Target: Type II toxin-antitoxin system RelE/ParE family toxin (the sequence may be one domain of it)

Target sequence: MFFYKTPAGNEPVRNWLKVLPPEEKKSIGEDIKAVEMSWPIGLPLVRKMDAELWEVRTDLPNKISRVVFTVWKGFMVLLHGIMKKSQKTPQEDLELAKKRRNAVRRGGATDEE

Starting binder sequence: NKKLKKLAKEIKIVFDKIEELYNKGKTESKEFKKLLEKFAKLSRKFGKELGDENLDWFYKNYEKNPFFYPSEESLKILIHIFEKLKKLAKSQ

Computed backbone of the complex, before any changes:
Amino acid sequence: MFFYKTPAGNEPVRNWLKVLPPEEKKSIGEDIKAVEMSWPIGLPLVRKMDAELWEVRTDLPNKISRVVFTVWKGFMVLLHGIMKKSQKTPQEDLELAKKRRNAVRRGGATDEE
Amino acid sequence: NKKLKKLAKEIKIVFDKIEELYNKGKTESKEFKKLLEKFAKLSRKFGKELGDENLDWFYKNYEKNPFFYPSEESLKILIHIFEKLKKLAKSQ
């Protein structure tokens, strides 16, 4: 398992996890690790979002965490963390995750710092 | 692929044994823990043999595989498997 790195070397998902309440960080981390232990068998925790794009869903009190990932050379690469109340999947979060997926799987770089 | 079919059969056997112990309430036994570890190991081996390029196909077609689009009963077992795998993740 890897964290996606921006061209500047920042790791958005690692940084996102660091600012979460400890209980939420722990629950999310445990779910991601459980998925990694049994990948590609990831139901019910994993949902497919798009080509080469999946998410780990973690139930939290009154909200759902979503950690979007792709797979590269058999490794999970964590792309984007989402904490939303709305059932509406924000198009901006999906497009960001697709850009990062493309950078990991197909080469190139994002314009992120 | 002949290796993928063999691995899928091995995973099914392990899953059936997990289900048997689950139905008997024997989820805290050493045997159950060993079966969980074997399930995880076989699943990872299946993923390595499948390859990254076939993951989209795998998830698109998982309805046709009882492990990956399970009945209501099998889904309950999968939920329990993941709850126990989370406990194993903590111990590591």

Every structure and every outcome here is computed, not measured at the bench, so whether any of these designs really binds is unknown.

## Candidate 1: position 82

Q: Phe82 sits on the binder's helix 4, its ring against the target's Ala34, Gly42, Leu43, Pro44 and Leu45. The substitution is p.Phe82Ile, which keeps the side chain greasy but makes it smaller and removes the ring. Is a smaller hydrophobic residue enough here?

A: The candidate ranks far lower, and the starting design remains the parent. The model no longer places the binder on the target with any certainty, so there are no new contacts to read. A likely reason is that isoleucine is too small to replace the aromatic ring in this greasy patch.

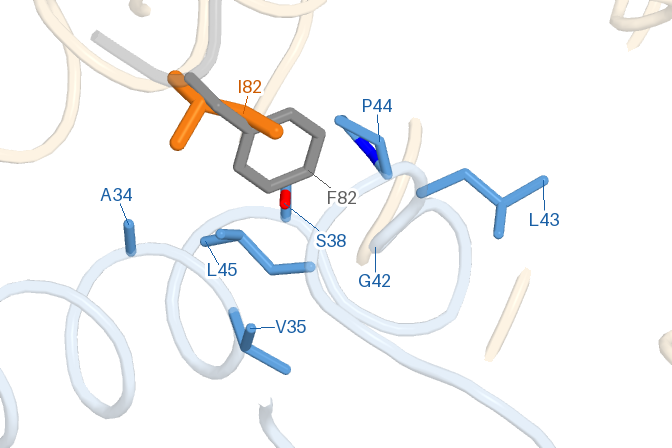
Close-up of p.Phe82Ile with the old side chain in gray, the new one in orange and target residues, including Ala34, Leu43, Pro44 and Leu45, in blue. Each close-up shows one of several predicted models, with close polar atoms joined by dashes; the text goes by what most predictions agree on, which may be fewer bonds.

## Candidate 2: position 55

Q: On helix 3, the binder's Leu55 lies against the target's Trp39, Trp54 and Val71. The substitution p.Leu55Glu swaps a greasy side chain for a negatively charged one. How does a charge fare among two tryptophans and a valine?

A: It ranks far lower, and the parent is unchanged. Once again the model cannot settle on a way for the two proteins to fit together. Glutamate probably pays a high price for being placed among hydrophobic neighbors that offer its charge nothing in return.

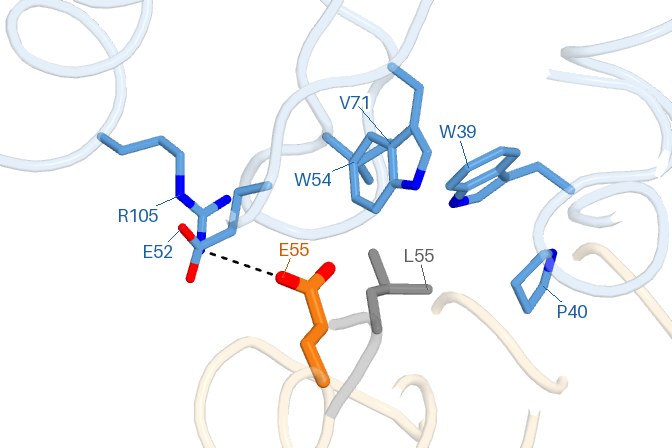
Close-up of p.Leu55Glu, with target residues Trp39, Trp54 and Val71 among those drawn.

## Candidate 3: positions 11 and 82

Q: Two substitutions arrive together. On helix 1, p.Ile11Phe enlarges a residue that touches the target's Ile41. On helix 4, p.Phe82Arg replaces the ring lying against Ala34, Gly42, Leu43, Pro44 and Leu45 with a long, positively charged chain. Can the larger residue at 11 make up for the change at 82?

A: The pair ranks far lower, so the parent stays. No reliable placement emerges, which leaves neither new side chain with contacts to describe. Putting a charge into the greasy patch around position 82 is a plausible cause, but the two substitutions are not separated here.

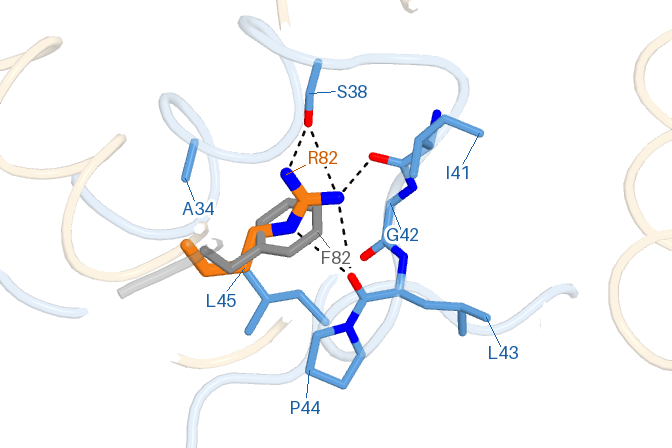
Close-up of p.Phe82Arg, with target residues Ala34, Leu43, Pro44 and Leu45 among those drawn.

## Candidate 4: position 37

Q: Glu37, on the binder's helix 2, has no lasting contact with the target. The substitution p.Glu37Leu trades its charge for a hydrophobic side chain. Does it matter what sits at a position that touches nothing?

A: This candidate ranks higher and becomes the new parent. Leu37 now lightly brushes the target's Met37, and the binder's neighboring Ala40 gains a contact with the target's Ser38. A greasy residue probably suits the nearby methionine better than a charged one, though the new contact is slim.

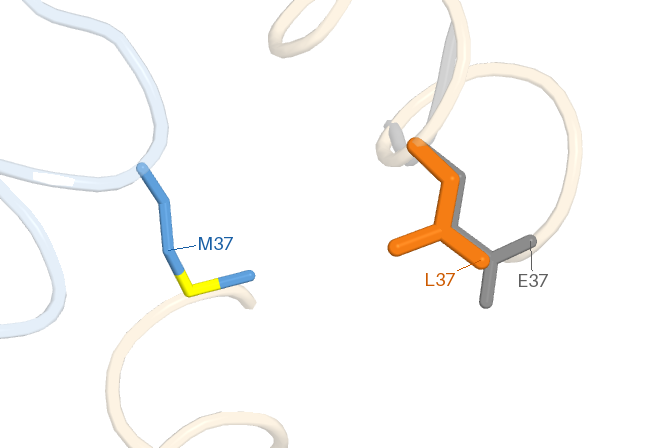
Close-up of p.Glu37Leu beside the target's Met37.

## Candidate 5: position 86

Q: Lys86, on helix 4, rests against the target's Glu30 and Asp31 and forms a salt bridge with Asp31. The substitution p.Lys86Gln keeps a polar side chain but gives up the positive charge. Is polarity alone sufficient?

A: It ranks far lower, and the parent with Leu37 is kept. Gln86 has only a faint contact with Glu30, and the salt bridge is gone. The binder's Ile11 gains a contact with the target's Ile41, while Ala40 loses Ser38. The likeliest reason is the missing charge, since this stretch of the target's helix is acidic.

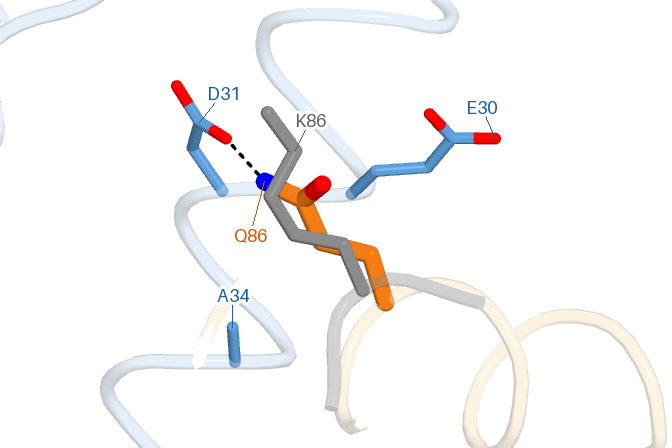
Close-up of p.Lys86Gln, with target residues Glu30, Asp31 and Ala34 drawn.

## Candidate 6: position 59

Q: Tyr59, on helix 3, lies against the target's Trp39, Val46, Lys48 and Trp54, and its side chain hydrogen-bonds to the backbone of Pro40 and Gly42. The substitution p.Tyr59Trp brings in a larger aromatic residue. Is the extra size worth risking those hydrogen bonds?

A: The larger ring ranks higher, and the parent now carries Trp59. It keeps all four packing partners and adds Gly42 and Leu43. The hydrogen bond to the Pro40 backbone survives, but the one to Gly42 is lost, as are two smaller contacts elsewhere: Ala40 with Ser38, and Ser43 with the Ile41 backbone. Wider aromatic contact probably outweighs them.

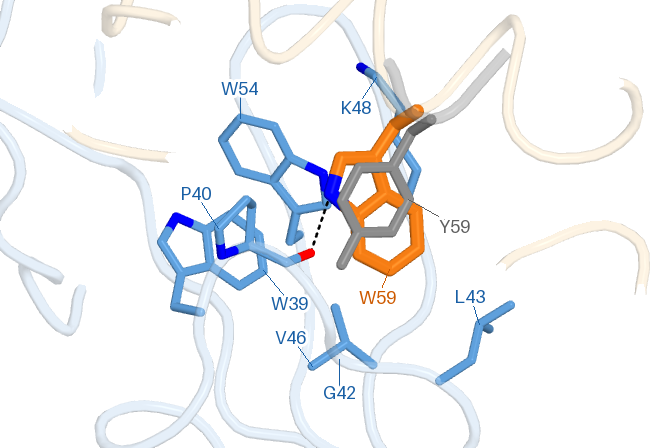
Close-up of p.Tyr59Trp, with target residues Trp39, Leu43, Val46, Lys48 and Trp54 among those drawn.

## Candidate 7: positions 70 and 82

Q: In a loop, p.Pro70Gln changes a residue with no steady target contact. On helix 4, p.Phe82Lys replaces the ring that now touches the target's Ala34, Val35, Ile41, Gly42, Leu43 and Leu45. Could a lysine find polar partners at the edge of this patch?

A: It does find some, yet the candidate ranks lower and the parent holds. Lys82 hydrogen-bonds to Ser38 and to the backbone of Ile41, but keeps packing only against Gly42 and Leu45. The binder's Ser43 also loses its hydrogen bond to the Ser38 backbone. The new polar contacts probably don't repay the lost hydrophobic ones, although Gln70 may contribute too.

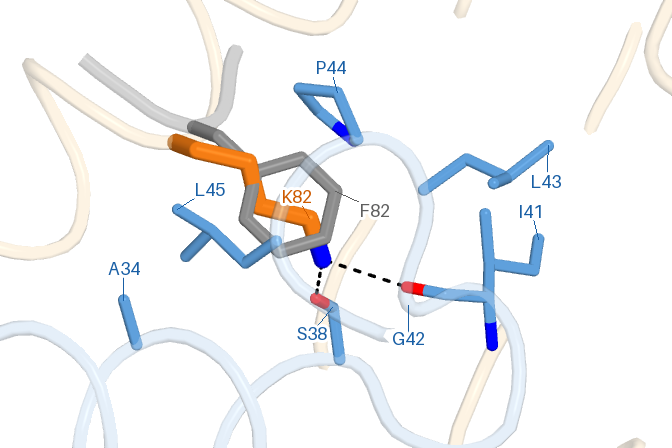
Close-up of p.Phe82Lys, with target residues Ser38, Ile41, Gly42 and Leu45 among those drawn.

## Candidate 8: positions 75 and 90

Q: Both substitutions are on helix 4. Leu75 has no steady target contact and becomes methionine, p.Leu75Met. Lys90 rests against the target's Glu30 but also sits near Lys26, a like charge, and becomes arginine, p.Lys90Arg. What can two such conservative swaps do?

A: Together they rank higher, and both are carried into the new parent. Met75 just reaches the target's Pro44. Arg90 stays against Glu30 and now forms a salt bridge with it. That added charge pairing is a reasonable explanation, but the two changes came as a pair, so neither can claim the gain alone.

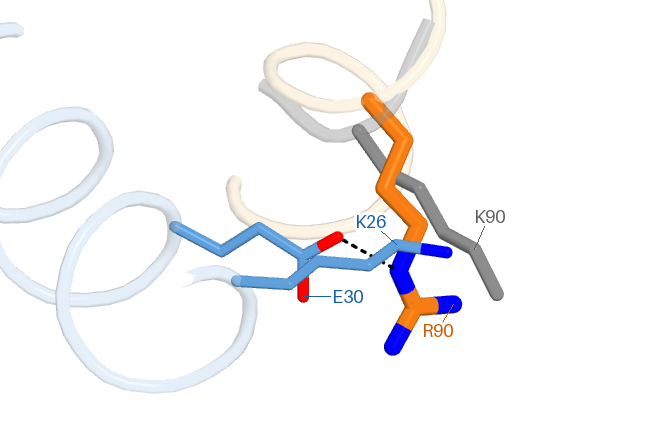
Close-up of p.Lys90Arg, with target residues Lys26 and Glu30 drawn.

## Candidate 9: position 58

Q: Phe58, on helix 3, lies against the target's Pro40. The substitution p.Phe58Tyr keeps the ring and adds a hydroxyl group. Does one polar group make a difference?

A: The candidate ranks lower, so Phe58 stays in the parent. Tyr58 still rests against Pro40, and no other contact changes. The contacts therefore don't explain the drop.

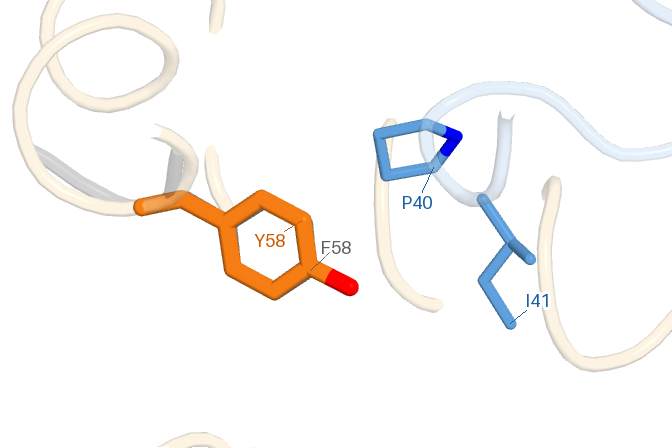
Close-up of p.Phe58Tyr, with target residues Pro40 and Ile41 drawn.

## Candidate 10: position 43

Q: Ser43, on helix 2, is small. Its side chain hydrogen-bonds to the backbone of the target's Ser38, and it touches both Ser38 and Ile41. The substitution p.Ser43Gln offers a longer side chain that can also hydrogen-bond. Is longer better?

A: It ranks far lower, and the parent is retained. Gln43 still touches Ser38 and Ile41 but loses the hydrogen bond. Around it, the binder's Phe39 comes away from Ile41 and Leu88 from Met37, while Phe82 gains Ser38 and Arg90 ends up near the like-charged Lys26. The bulkier side chain probably disturbs a snug spot.

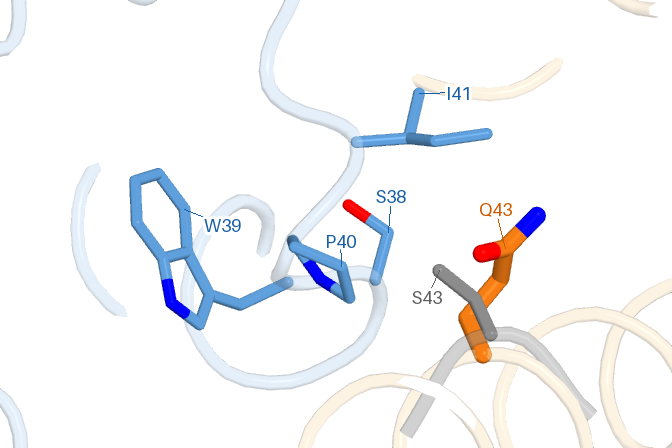
Close-up of p.Ser43Gln, with target residues Ser38 and Ile41 among those drawn.

## Candidate 11: positions 56 and 82

Q: On helix 3, Asp56 makes a salt bridge with the target's Lys48, hydrogen-bonds to the backbone of Glu52 and touches Ala51; p.Asp56Val removes its charge. On helix 4, p.Phe82Met replaces the ring against Ala34, Val35, Gly42, Leu43 and Leu45 with a flexible, greasy chain. Can the interface absorb both?

A: The double change ranks far lower, leaving the parent as it was. The model finds no dependable arrangement of the two proteins. Losing the charge that pairs with Lys48 and losing the ring are both credible causes, and this candidate cannot tell them apart.

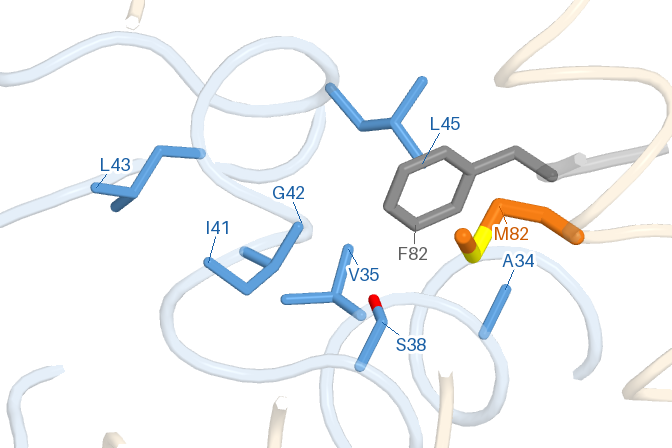
Close-up of p.Phe82Met, with target residues Ala34, Val35, Leu43 and Leu45 among those drawn.

## Candidate 12: position 59

Q: Trp59 now touches the target's Trp39, Gly42, Leu43, Val46, Lys48 and Trp54, and hydrogen-bonds to the backbone of Pro40. The substitution p.Trp59Ile keeps only a compact hydrophobic side chain. Is greasiness all this position asks for?

A: Evidently not in the model: the candidate ranks far lower, and Trp59 remains. The binder's placement becomes uncertain, so no new contacts can be listed. Isoleucine probably lacks the size and aromatic surface to cover so many neighbors.

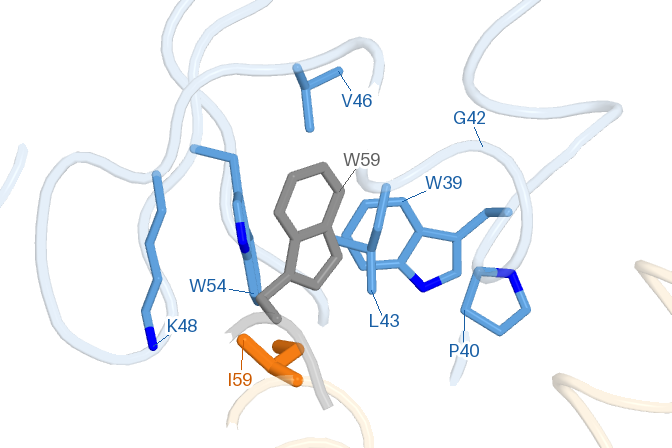
Close-up of p.Trp59Ile, with target residues Trp39, Leu43, Val46, Lys48 and Trp54 among those drawn.

## Candidate 13: positions 23 and 82

Q: p.Asn23Lys, on helix 1, adds a positive charge where the binder makes no steady target contact. It comes with p.Phe82Lys, at the ring touching Ala34, Val35, Gly42, Leu43 and Leu45. Does lysine at 82 do better in this company?

A: The pair ranks lower, and the parent does not change. Lys23 still touches nothing on the target. Lys82 hydrogen-bonds to Ser38 and to the Ile41 backbone and lies against Gly42, Leu43, Pro44 and Leu45, but Ala34 and Val35 are lost, along with Ser43's hydrogen bond to the Ser38 backbone. A charged chain is probably a poor stand-in for the ring, even with polar partners.

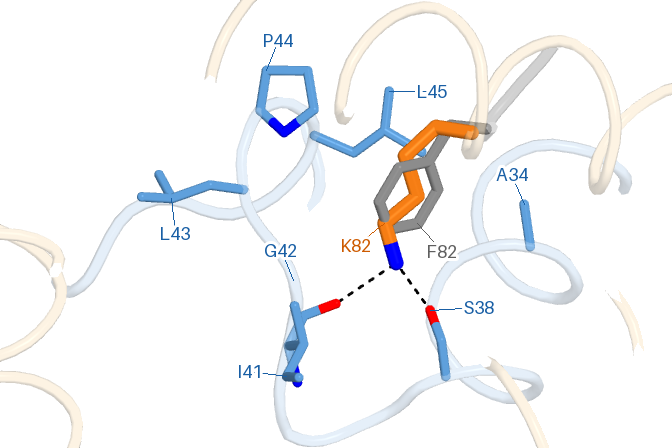
Close-up of p.Phe82Lys, made alongside p.Asn23Lys, with target residues Ser38, Ile41, Leu43 and Pro44 among those drawn.

## Candidate 14: positions 40 and 59

Q: On helix 2, p.Ala40Val slightly enlarges a residue that grazes the target's Met37 and Ser38. On helix 3, p.Trp59Met replaces the broad ring system with a flexible chain. Can methionine reach what tryptophan reaches?

A: Mostly it cannot, and the candidate ranks far lower; the parent stands. Met59 touches only Leu43 and Pro44, and the hydrogen bond to the Pro40 backbone disappears. Val40 rests more firmly on Met37, but Ser43 and Arg44 lose their backbone hydrogen bonds to Ser38 and Met37. The lost aromatic surface is the likely cause, with Val40's share unknown.

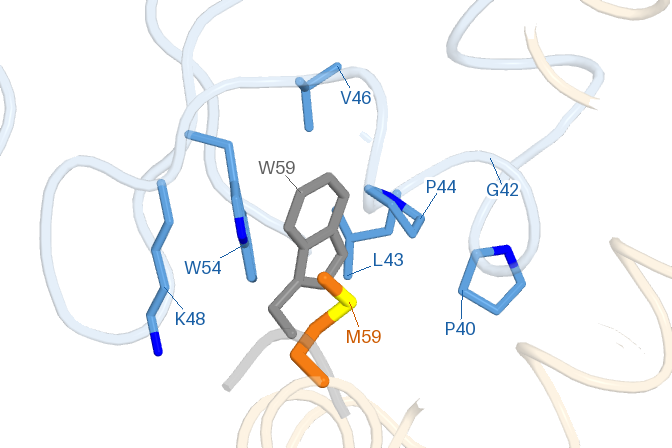
Close-up of p.Trp59Met, with target residues Leu43, Pro44, Val46, Lys48 and Trp54 among those drawn.

## Candidate 15: position 75

Q: Met75, on helix 4, only grazes the target's Pro44. The substitution p.Met75His brings in a more polar ring. Does such a light contact count?

A: The histidine ranks lower, and Met75 is kept. His75 has no steady target contact, and the binder's Leu88 loses its hold on Met37. A greasier side chain probably suits the spot beside the proline better.

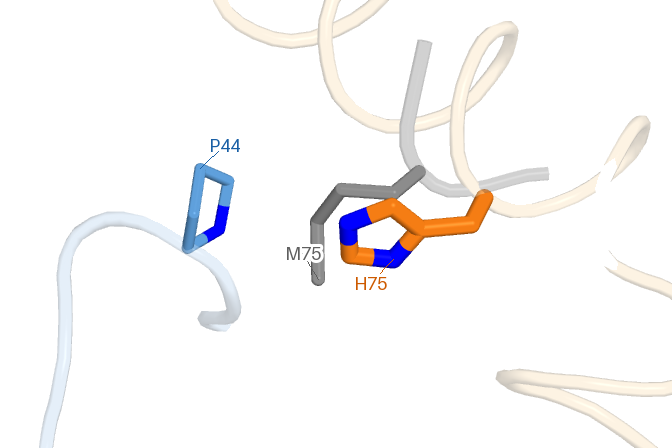
Close-up of p.Met75His beside the target's Pro44.

## Candidate 16: position 79

Q: Ile79, on helix 4, also lies against the target's Pro44. The substitution p.Ile79Val trims it slightly while keeping its shape and greasiness. Is the difference noticeable?

A: Hardly: the candidate ranks level with the parent, which is left unchanged. Val79 makes the same contact with Pro44, probably because the two side chains are so alike.

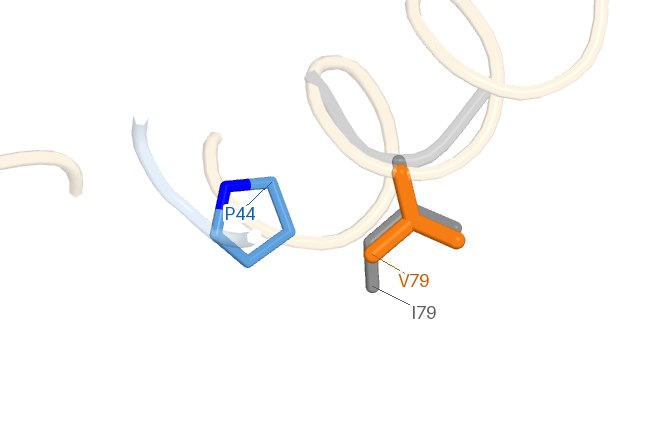
Close-up of p.Ile79Val beside the target's Pro44.

## Candidate 17: position 82

Q: Here p.Phe82Lys stands alone. The ring it replaces touches Ala34, Val35, Gly42, Leu43 and Leu45 on the target. With no second substitution, what does lysine do?

A: It ranks lower on its own, and Phe82 stays in the parent. Lys82 hydrogen-bonds to Ser38 and the Ile41 backbone, yet lies against only Gly42 and Leu45. Ser43 again loses its hydrogen bond to the Ser38 backbone, while Leu55 gains Pro40. Trading hydrophobic contact for polar contact is probably a net loss here.

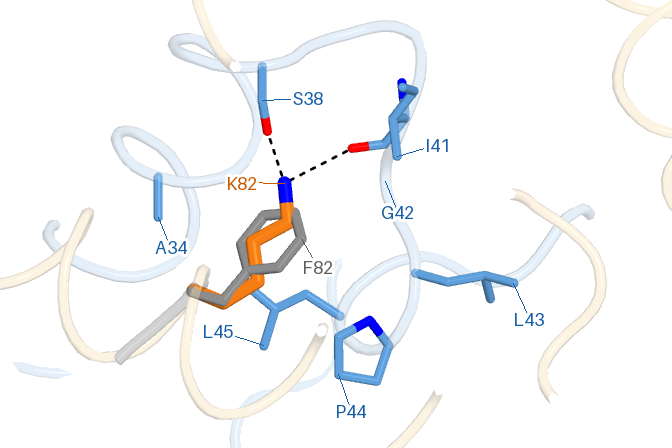
Close-up of p.Phe82Lys as a single substitution, with target residues Ser38, Ile41, Gly42 and Leu45 among those drawn.

## Candidate 18: positions 70 and 82

Q: p.Pro70Gln and p.Phe82Lys return together, now on the parent that carries Met75 and Arg90. Pro70 still has no steady target contact, and Phe82 has the neighbors just described. Does the loop change soften or deepen the effect of the lysine?

A: The pair ranks far lower, a bigger drop than lysine alone gives, and the parent survives. Lys82 keeps its hydrogen bonds to Ser38 and the Ile41 backbone but has no packing contacts left, and Leu85 loses Ala34. Gln70 seems to add to the harm, but it touches nothing on the target, so the contacts don't show how.

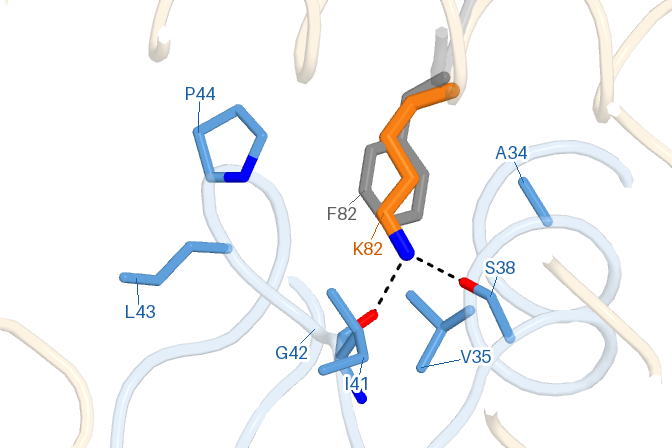
Close-up of p.Phe82Lys, made alongside p.Pro70Gln, with target residues Ala34, Ser38, Ile41 and Leu43 among those drawn.

## The best design

The best design is the parent left standing after candidate 18. It carries p.Glu37Leu, p.Tyr59Trp, p.Leu75Met and p.Lys90Arg, and it ranks far higher than the start.

Final binder sequence: NKKLKKLAKEIKIVFDKIEELYNKGKTESKEFKKLLLKFAKLSRKFGKELGDENLDWFWKNYEKNPFFYPSEESMKILIHIFEKLKKLARSQ

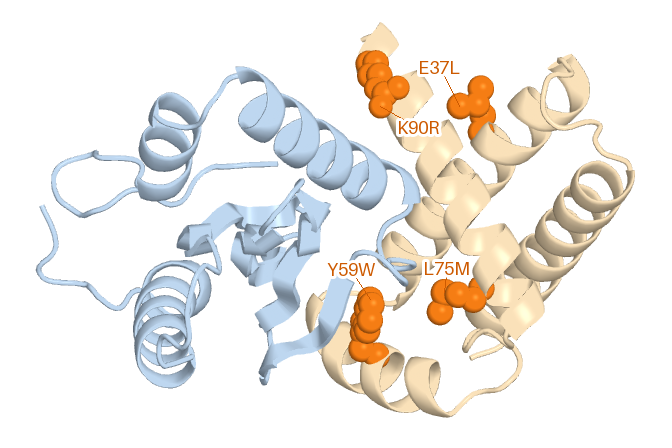
The whole final complex, with the target in pale blue, the binder in pale orange and the side chains that differ from the start as orange spheres.

## What this target wants from a binder

The predictions favor a greasy, aromatic core with charges at its edges. Position 82 wants phenylalanine: isoleucine and lysine each rank lower alone, and arginine and methionine do so in pairs. Position 59 wants a large aromatic, with tryptophan ahead of tyrosine and isoleucine far behind. Position 55 favors leucine over glutamate, and position 58 phenylalanine over tyrosine, while position 79 accepts isoleucine or valine.

At the edges, position 86 needs lysine's positive charge facing Asp31. Arginine at 90, facing Glu30, looks helpful, but it was tested only together with Met75. Position 43 favors a small serine that can hydrogen-bond to the target's backbone. Asp56, paired with Lys48, looks worth keeping, though it was changed only alongside Phe82. Leucine at 37 is a modest contact that still ranks higher than glutamate.

What to avoid, on these predictions, is charge in the greasy patches, shrinking the large rings, and bulk at position 43.